Target, shikimate kinase from Paracoccus onubensis: MKRHIVMIGMMGAGKTAVGSELARQLRVSFTDSDAEIETAAAMSVSEIFARDGEAFFRDRETQILARILQGRPGVVSTGGGAWMQAGNRELIAARGLSVWLKCDLVTLWQRVRQRSTRPLLRTADPKGTLARLIEQRYPTYAEADITFDANSNDSIETAARRLIAQIRREVPGLLEAK

Starting minibinder: SIFERILKMLDEDEDFKLYFLMFFEDTDIDPNDPEKAIEYLKNNPEKLEEFMKGFDKFIKEDENQ

This is the structural model for those sequences.
Amino acid sequence: MKRHIVMIGMMGAGKTAVGSELARQLRVSFTDSDAEIETAAAMSVSEIFARDGEAFFRDRETQILARILQGRPGVVSTGGGAWMQAGNRELIAARGLSVWLKCDLVTLWQRVRQRSTRPLLRTADPKGTLARLIEQRYPTYAEADITFDANSNDSIETAARRLIAQIRREVPGLLEAK
Amino acid sequence: SIFERILKMLDEDEDFKLYFLMFFEDTDIDPNDPEKAIEYLKNNPEKLEEFMKGFDKFIKEDENQ
Repeated sequence: MKRHIVMIGMMGAGKTAVGSELARQLRVSFTDSDAEIETAAAMSVSEIFARDGEAFFRDRETQILARILQGRPGVVSTGGGAWMQAGNRELIAARGLSVWLKCDLVTLWQRVRQRSTRPLLRTADPKGTLARLIEQRYPTYAEADITFDANSNDSIETAARRLIAQIRREVPGLLEAK
Repeated sequence: SIFERILKMLDEDEDFKLYFLMFFEDTDIDPNDPEKAIEYLKNNPEKLEEFMKGFDKFIKEDENQ
């Protein structure tokens, strides 16, 4: 495999699940960038935000991505906001193939919503907030090298096989083992 | 404080805002009144811990389903 494969997209799109299975089928490493940030900091992402704030987290995110992408090519999953940082897009463009796991609002909402036993407050609109995030982010996610339809009810194994087939069609020779 | 950080994150990070709205969806607290939500978390340390751990799970996308 000649370049890293970097999974991008909204939370709930399946970046870690599909990414790890993709790596297994390709027989390459899988790296979760948020997990690497947490390991380097010896604390969780929420603890980093609480102690040091978002700007510090984003700086560390860029540093960790740079380190991962200097290594042997593998599959990398990213947090939902990572691609929104221009520096991260530049790092990924230099060393990897970006893959957007694209879902529609209905699919994302079903995957991220928590079940409620109470009537929703009329002043709270988390589904509307998700819709606004989609509208804000999708033009930038669309700049990825590959757009993968992640709306299906496919198993994770089937989704990874479909993605391999798509990469072979759209970027011939990238997955070459030799 | 962590509570001042939470208020700041609500203005700065839209993933955090989405999670905040979802966390309070199943409560009597109106999340569009962030001071009431902060007071709830101040008075309920176990809920603050649940809130923080839930955010970590939300952004990592480890969940199948």

All structures and binding effects here are computed predictions, not measurements.

## Variant 1

Q: What does Met9Asn/Met22Ile do to the starting binder?

A: The pair is predicted to stabilize the complex, and this variant becomes the parent, the design on which further substitutions are made. Asn9 gives up packing against target Glu54 but hydrogen-bonds to the Phe49 backbone. Branched Ile22 keeps target Val112 and Arg113 while exchanging Pro126 for Trp109 and Gln114. Either change could explain the gain.

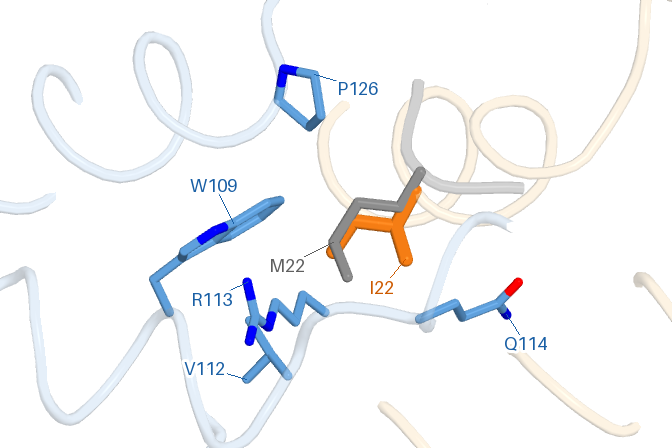
Met22Ile (old side chain gray, new orange) is shown with target Trp109, Val112, Gln114 and Pro126 (blue). Throughout, dashed lines are the polar contacts of just the one model drawn; the text follows the consensus of the predictions, so the two can differ.

## Variant 2

Q: How does Arg5His/Phe23Arg compare with the parent?

A: It is predicted to destabilize the complex severely. In the parent, Arg5 lies against target Phe49, Ala50 and Gly53, while binder Phe23 only grazes target Gln114. The variant cannot be placed reliably, so its contacts offer no explanation.

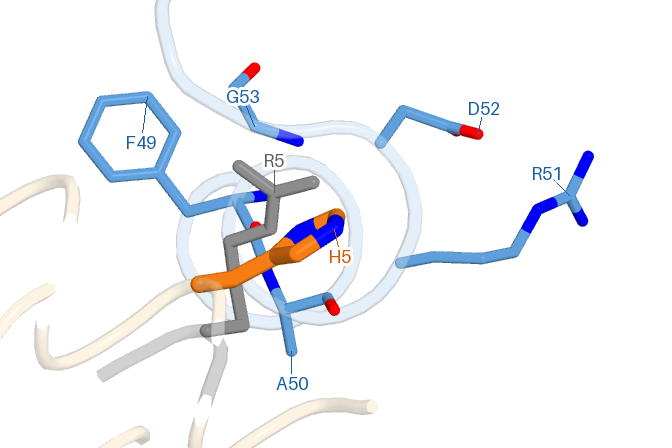
Arg5His is shown with target residues Phe49 through Gly53.

## Variant 3

Q: What follows from Ile22Gln/Asp56Lys/Glu61Ser?

A: A large destabilization is predicted, with no dependable binding geometry. The parent's Ile22 contacts target Trp109 and Val112, its Asp56 hydrogen-bonds to target Ser44, Val45 and Ser46, and its Glu61 pairs with target Lys15. Adding polarity at the first site, reversing charge at the second or removing it at the third could each be costly.

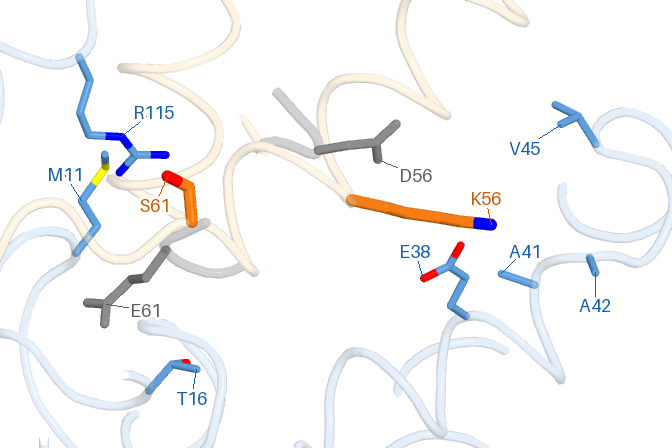
Asp56Lys/Glu61Ser is shown with target Met11, Thr16, Glu38 and Val45.

## Variant 4

Q: What is the effect of Asn32Asp/Glu61Asp?

A: These substitutions are predicted to stabilize the complex and are carried forward. Binder Asp32 turns a marginal contact into packing against target Thr123 and Ala124, with a hydrogen bond to Thr123. Binder Asp61 keeps the salt bridge to target Lys15 and adds Gly14 to its backbone partners, Gly12 and Lys15. The shorter carboxylate may fit this glycine-rich loop better.

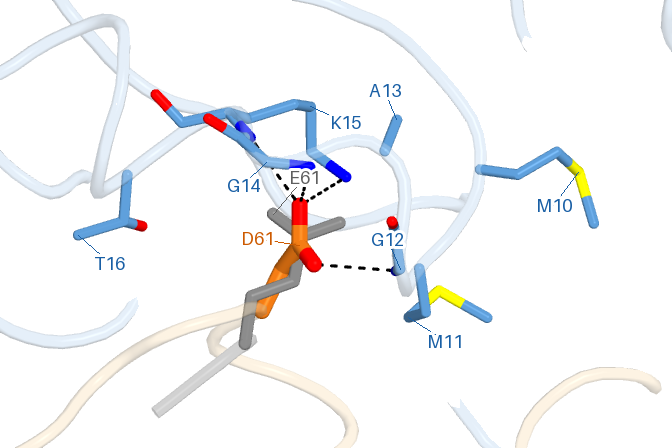
Glu61Asp is shown with target Met11, Gly12, Gly14 and Lys15.

## Variant 5

Q: How does Asp13Tyr/Glu14Tyr, at the start of binder helix 2, fare?

A: It is predicted to destabilize the complex strongly. Tyr13 keeps its packing but replaces a salt bridge to target Arg58 with a hydrogen bond. Tyr14 rests against target Leu133 and Gln136, losing the bridge to Arg132. Lost charge or added bulk may be responsible.

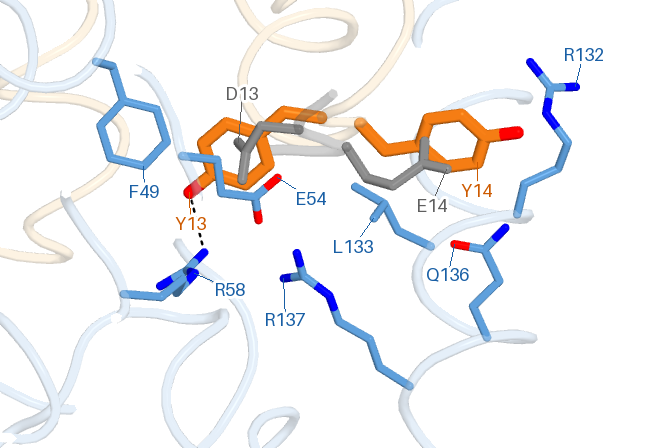
Asp13Tyr/Glu14Tyr is shown with target Phe49, Glu54, Arg58, Arg132 and Leu133.

## Variant 6

Q: What happens with Ile29Val/Lys60Arg?

A: Predicted stability is essentially unchanged, so the parent stays. Val29 still bonds to target Arg122 through its own backbone, which needs no particular side chain. Arg60 keeps the salt bridge to target Glu38 and adds one to target Asp32, but the binder's Asp30 and Asp32 lose hydrogen bonds to target Thr123, perhaps offsetting it.

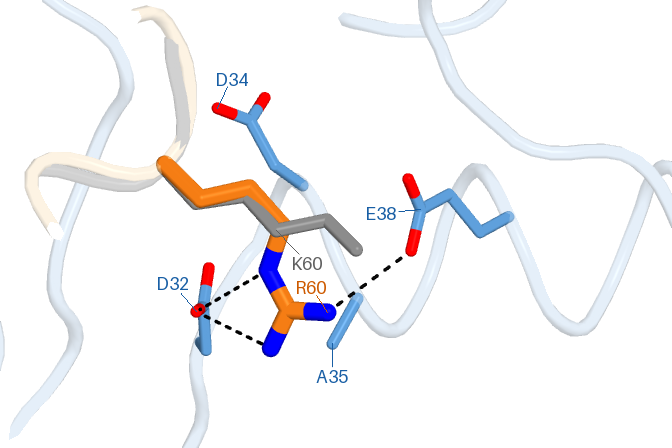
Lys60Arg is shown with target Asp32, Asp34, Ala35 and Glu38.

## Variant 7

Q: What does Ile22Lys/Asp56Ala do?

A: The complex is predicted to be far less stable, and no trustworthy pose emerges. Lys22 would bring charge to the target's Trp109 and Val112 patch, while Ala56 lacks the carboxylate that bonds to target Ser44 through Ser46. Both are plausible causes.

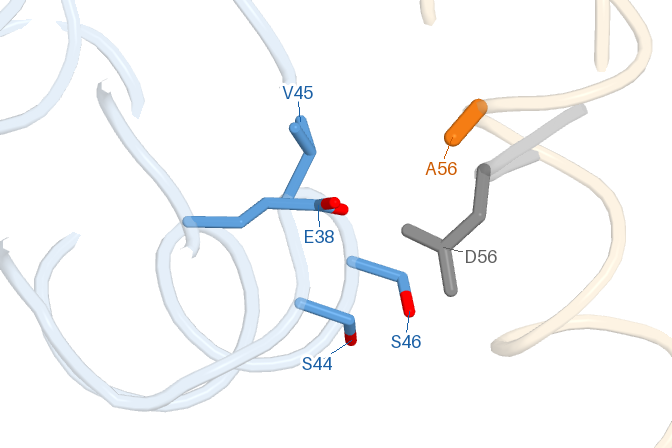
Asp56Ala is overlaid on the parent's pose with target Glu38, Ser44, Val45 and Ser46.

## Variant 8

Q: How does the complex respond to Ile29Val/Ile59Met/Glu63Leu?

A: The combination is predicted to stabilize it and becomes the parent. Longer Met59 reaches target Phe57 as well as Val45. Leu63 settles against target Val112, whereas the glutamate merely brushed Thr16. Val29 keeps its backbone bond, as in the neutral variant 6, so the added nonpolar packing seems the likelier source of the gain.

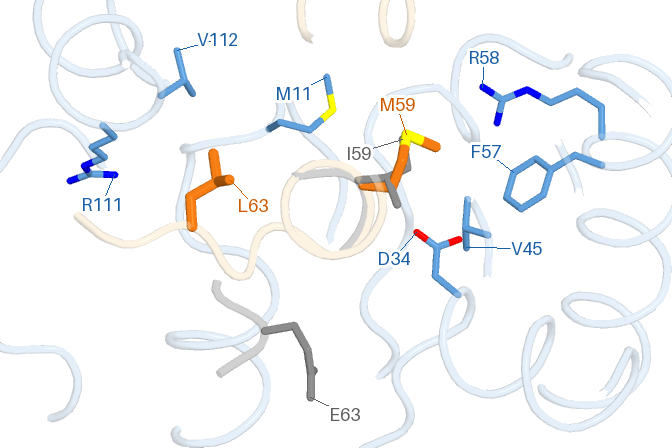
Ile59Met/Glu63Leu is shown with target Val45, Phe57 and Val112.

## Variant 9

Q: What comes of Ile22Phe/Asp32Ile?

A: This pair is predicted to destabilize the complex greatly. Phe22 retains target Trp109 and Val112 but trades Arg113 and Gln114 for Pro126, and nearby binder Glu25 loses its contacts with target Trp109 and Gln114. Binder Ile32 packs much as aspartate did. The ring may be too bulky, although the lost charge at position 32 could also matter.

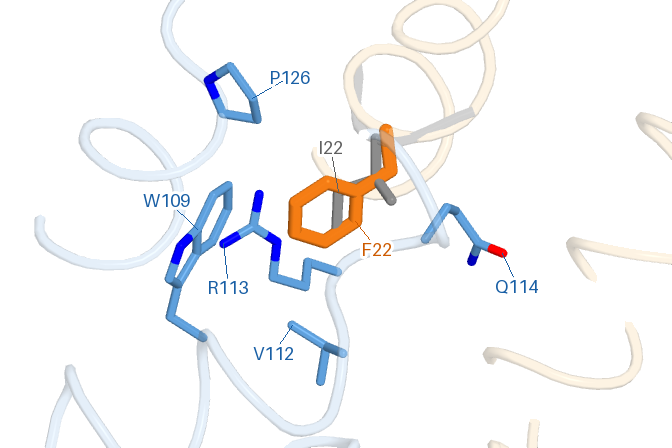
Ile22Phe is shown with target Trp109, Val112, Arg113, Gln114 and Pro126.

## Variant 10

Q: Where does Asn9Leu/Lys60Arg leave the design?

A: It is predicted to be about as stable as the parent and is not kept. Leu9 replaces a hydrogen bond to the target's Phe49 backbone with packing on that residue. Arg60 preserves lysine's links to target Thr16 and Glu38, again suggesting that either basic residue serves.

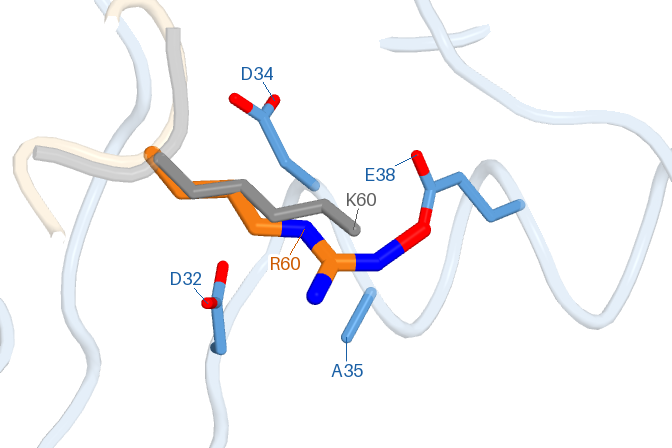
Lys60Arg is shown beside target Asp32, Asp34, Ala35 and Glu38.

## Variant 11

Q: What is the outcome of Asp15Glu/Asp30Asn/Asp56Ser?

A: Marked destabilization is predicted. Glu15 keeps target Arg137 and gains a salt bridge to Arg58, but binder Asp13 loses its own bridge to that arginine. Asn30 drops the bonds to the target backbone at Thr123 and Ala124, and Ser56 holds target Ser46 but not Ser44 or Val45. Neutral groups may be poorer partners for these backbone amides, though no substitution is isolated.

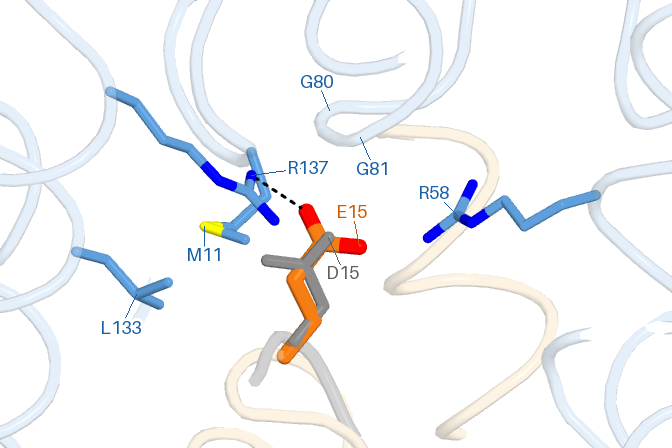
Asp15Glu is shown with target Met11, Arg58 and Arg137.

## Variant 12

Q: How does Asp13Ser/Asp62Glu perform?

A: It is predicted to stabilize the complex, and both substitutions are kept. Ser13 hydrogen-bonds to target Glu54, where aspartate had placed like charges together, and binder Asp15 takes over the salt bridge to target Arg58. Relieved repulsion may help, although binder Asp15 now lies near target Glu54 too. Position 62, previously without a steady contact, approaches the like-charged target Asp32, which explains no gain.

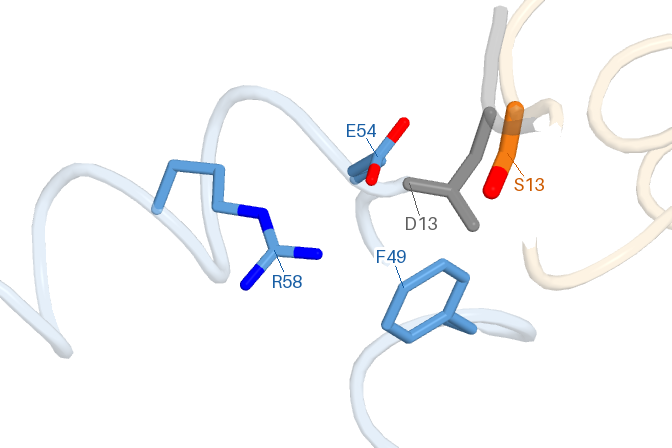
Asp13Ser is shown with target Phe49, Glu54 and Arg58.

## Variant 13

Q: What does Asp61Glu/Glu62Phe do in the binder's tail?

A: It is predicted to destabilize the complex sharply, leaving the binder's placement uncertain. The parent's Asp61 grips target Gly12, Gly14 and Lys15, while its Glu62 sits near target Asp32. Earlier designs docked with Glu61, so the longer acid alone seems an incomplete explanation, and Phe62 may contribute.

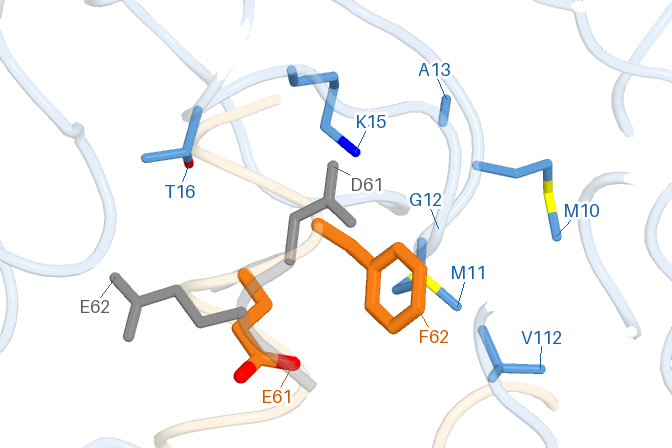
Asp61Glu/Glu62Phe is overlaid on the parent's pose with target Met11, Gly12, Lys15 and Val112.

## Variant 14

Q: What results from Glu14Ile/Phe58Gly?

A: Predicted stability falls steeply. Ile14 still touches target Leu133 and adds Arg137. Gly58 hardly reaches target Met11, against which the ring had rested, and binder Asp15 loses that contact too. Glycine probably leaves a gap and loosens binder helix 4, but a cost from Ile14 cannot be excluded.

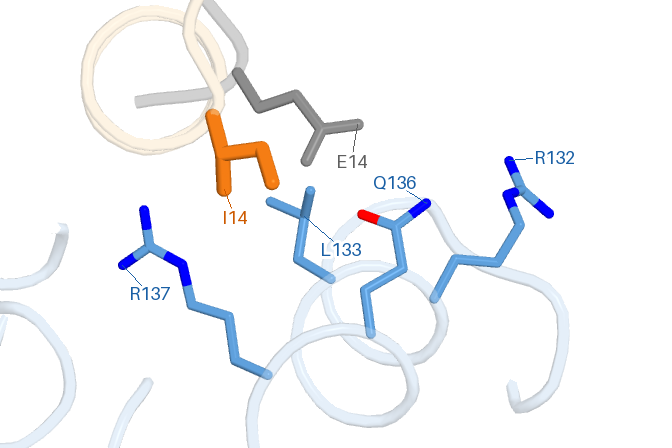
Glu14Ile is shown with target Arg132, Leu133, Gln136 and Arg137.

## Variant 15

Q: How does Leu21Phe/Asp30Asn/Glu62Phe compare?

A: Together they are predicted to destabilize the complex heavily. Phe21 keeps target Pro126 but loses Thr129. Asn30 again forfeits the backbone bonds to target Thr123 and Ala124, and Phe62 leaves target Asp32 only to skim Arg111. Asn30 and Phe62 each appeared in an earlier unfavorable variant, but never alone.

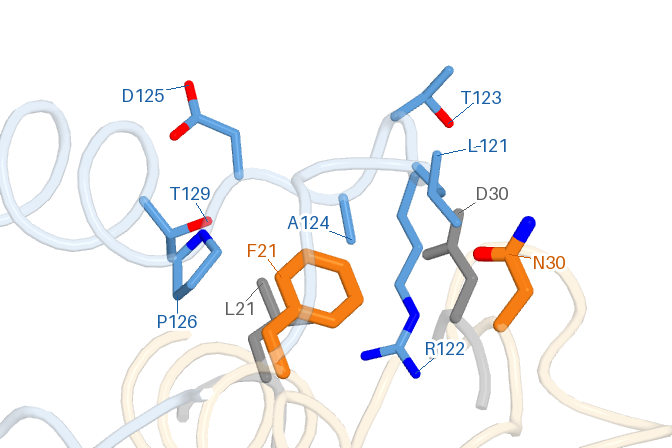
Leu21Phe/Asp30Asn is shown with target Arg122, Thr123, Ala124, Pro126 and Thr129.

## Variant 16

Q: What effect has Arg5Thr/Ser13His?

A: A much less stable complex is predicted. Thr5 loses target Phe49 but bonds to the Ala50 backbone. His13 lies against target Phe49 and Glu54 without serine's hydrogen bond, and binder Asp15 loses its bridge to target Arg58. As with tyrosine, a ring at position 13 may disturb this polar network.

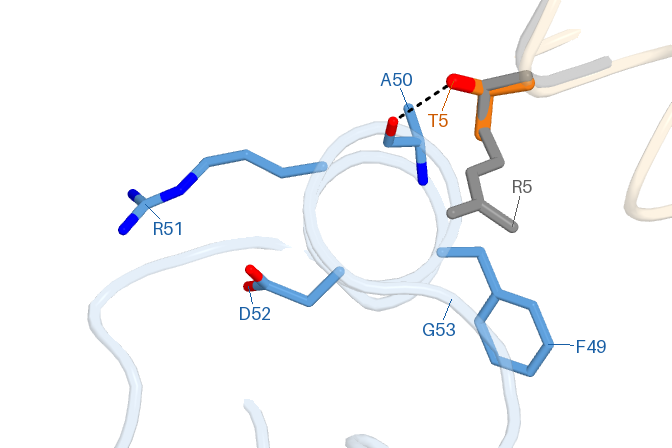
Arg5Thr is shown with target residues Phe49 through Gly53.

## Variant 17

Q: What happens with Arg5Gln/Glu25Asp/Asp26Gly?

A: This set is predicted to stabilize the complex and is adopted. Gln5 keeps target Ala50 but not Phe49. Asp25 leaves target Trp109 and shifts its backbone bond from Arg118 to Arg115. The Gly26 backbone now bonds to target Arg118, which aspartate only grazed. Binder Tyr19 and Phe23 gain hydrogen bonds to target Gln114 and Arg115, respectively. A more flexible binder loop may allow this rearrangement.

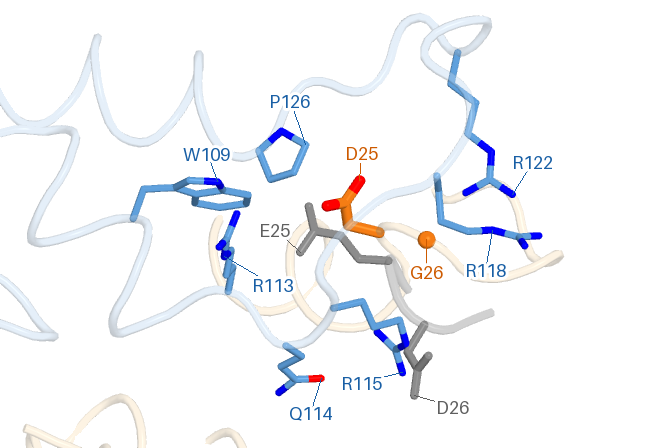
Glu25Asp/Asp26Gly is shown with target Trp109, Gln114, Arg115, Arg118 and Pro126.

## The resulting design

Variant 17 is the best overall, with a confidently modelled interface and a complex predicted to be far more stable than the starting one.

Its sequence: SIFEQILKNLDESEDFKLYFLIFFDGTDVDPDDPEKAIEYLKNNPEKLEEFMKGFDKFMKDELNQ

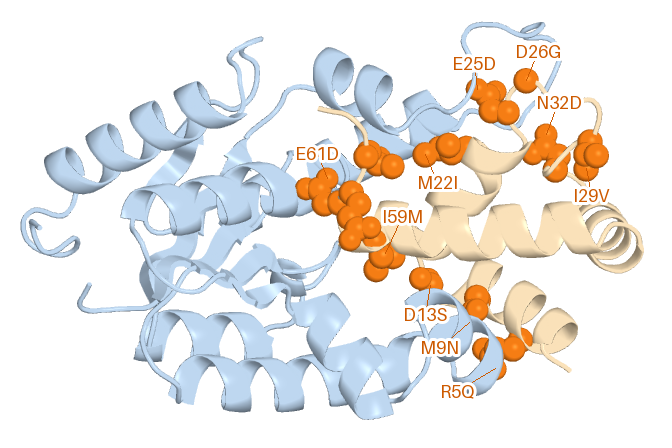
The final complex shows the target in pale blue and the binder in pale orange, with side chains that differ from the start as orange spheres.

Because substitutions always came in groups, individual preferences are inferences. The predictions favor aspartates where the target offers backbone amides or basic side chains: binder Asp61 at target Gly12 through Lys15, binder Asp56 at target Val45 and Ser46, and binder Asp15 between target Arg58 and Arg137. The binder's Asp30 and Asp32 suit the target's Arg122 through Ala124 loop, and lysine or arginine at position 60 complements target Glu38.

For packing, they favor aliphatic side chains: binder Ile22 and Leu63 around target Val112, binder Leu18 and Leu21 around target Thr129, and binder Met59 on target Val45. Binder Phe58 supplies a ring against target Met11. Small residues appear to suit the binder's loop positions 13 and 26.

The predictions argue against variants that put rings at binder positions 13, 21, 22 or 62, make position 22 polar, strip the side chain from 58, or remove the carboxylates at 30, 56 or 61.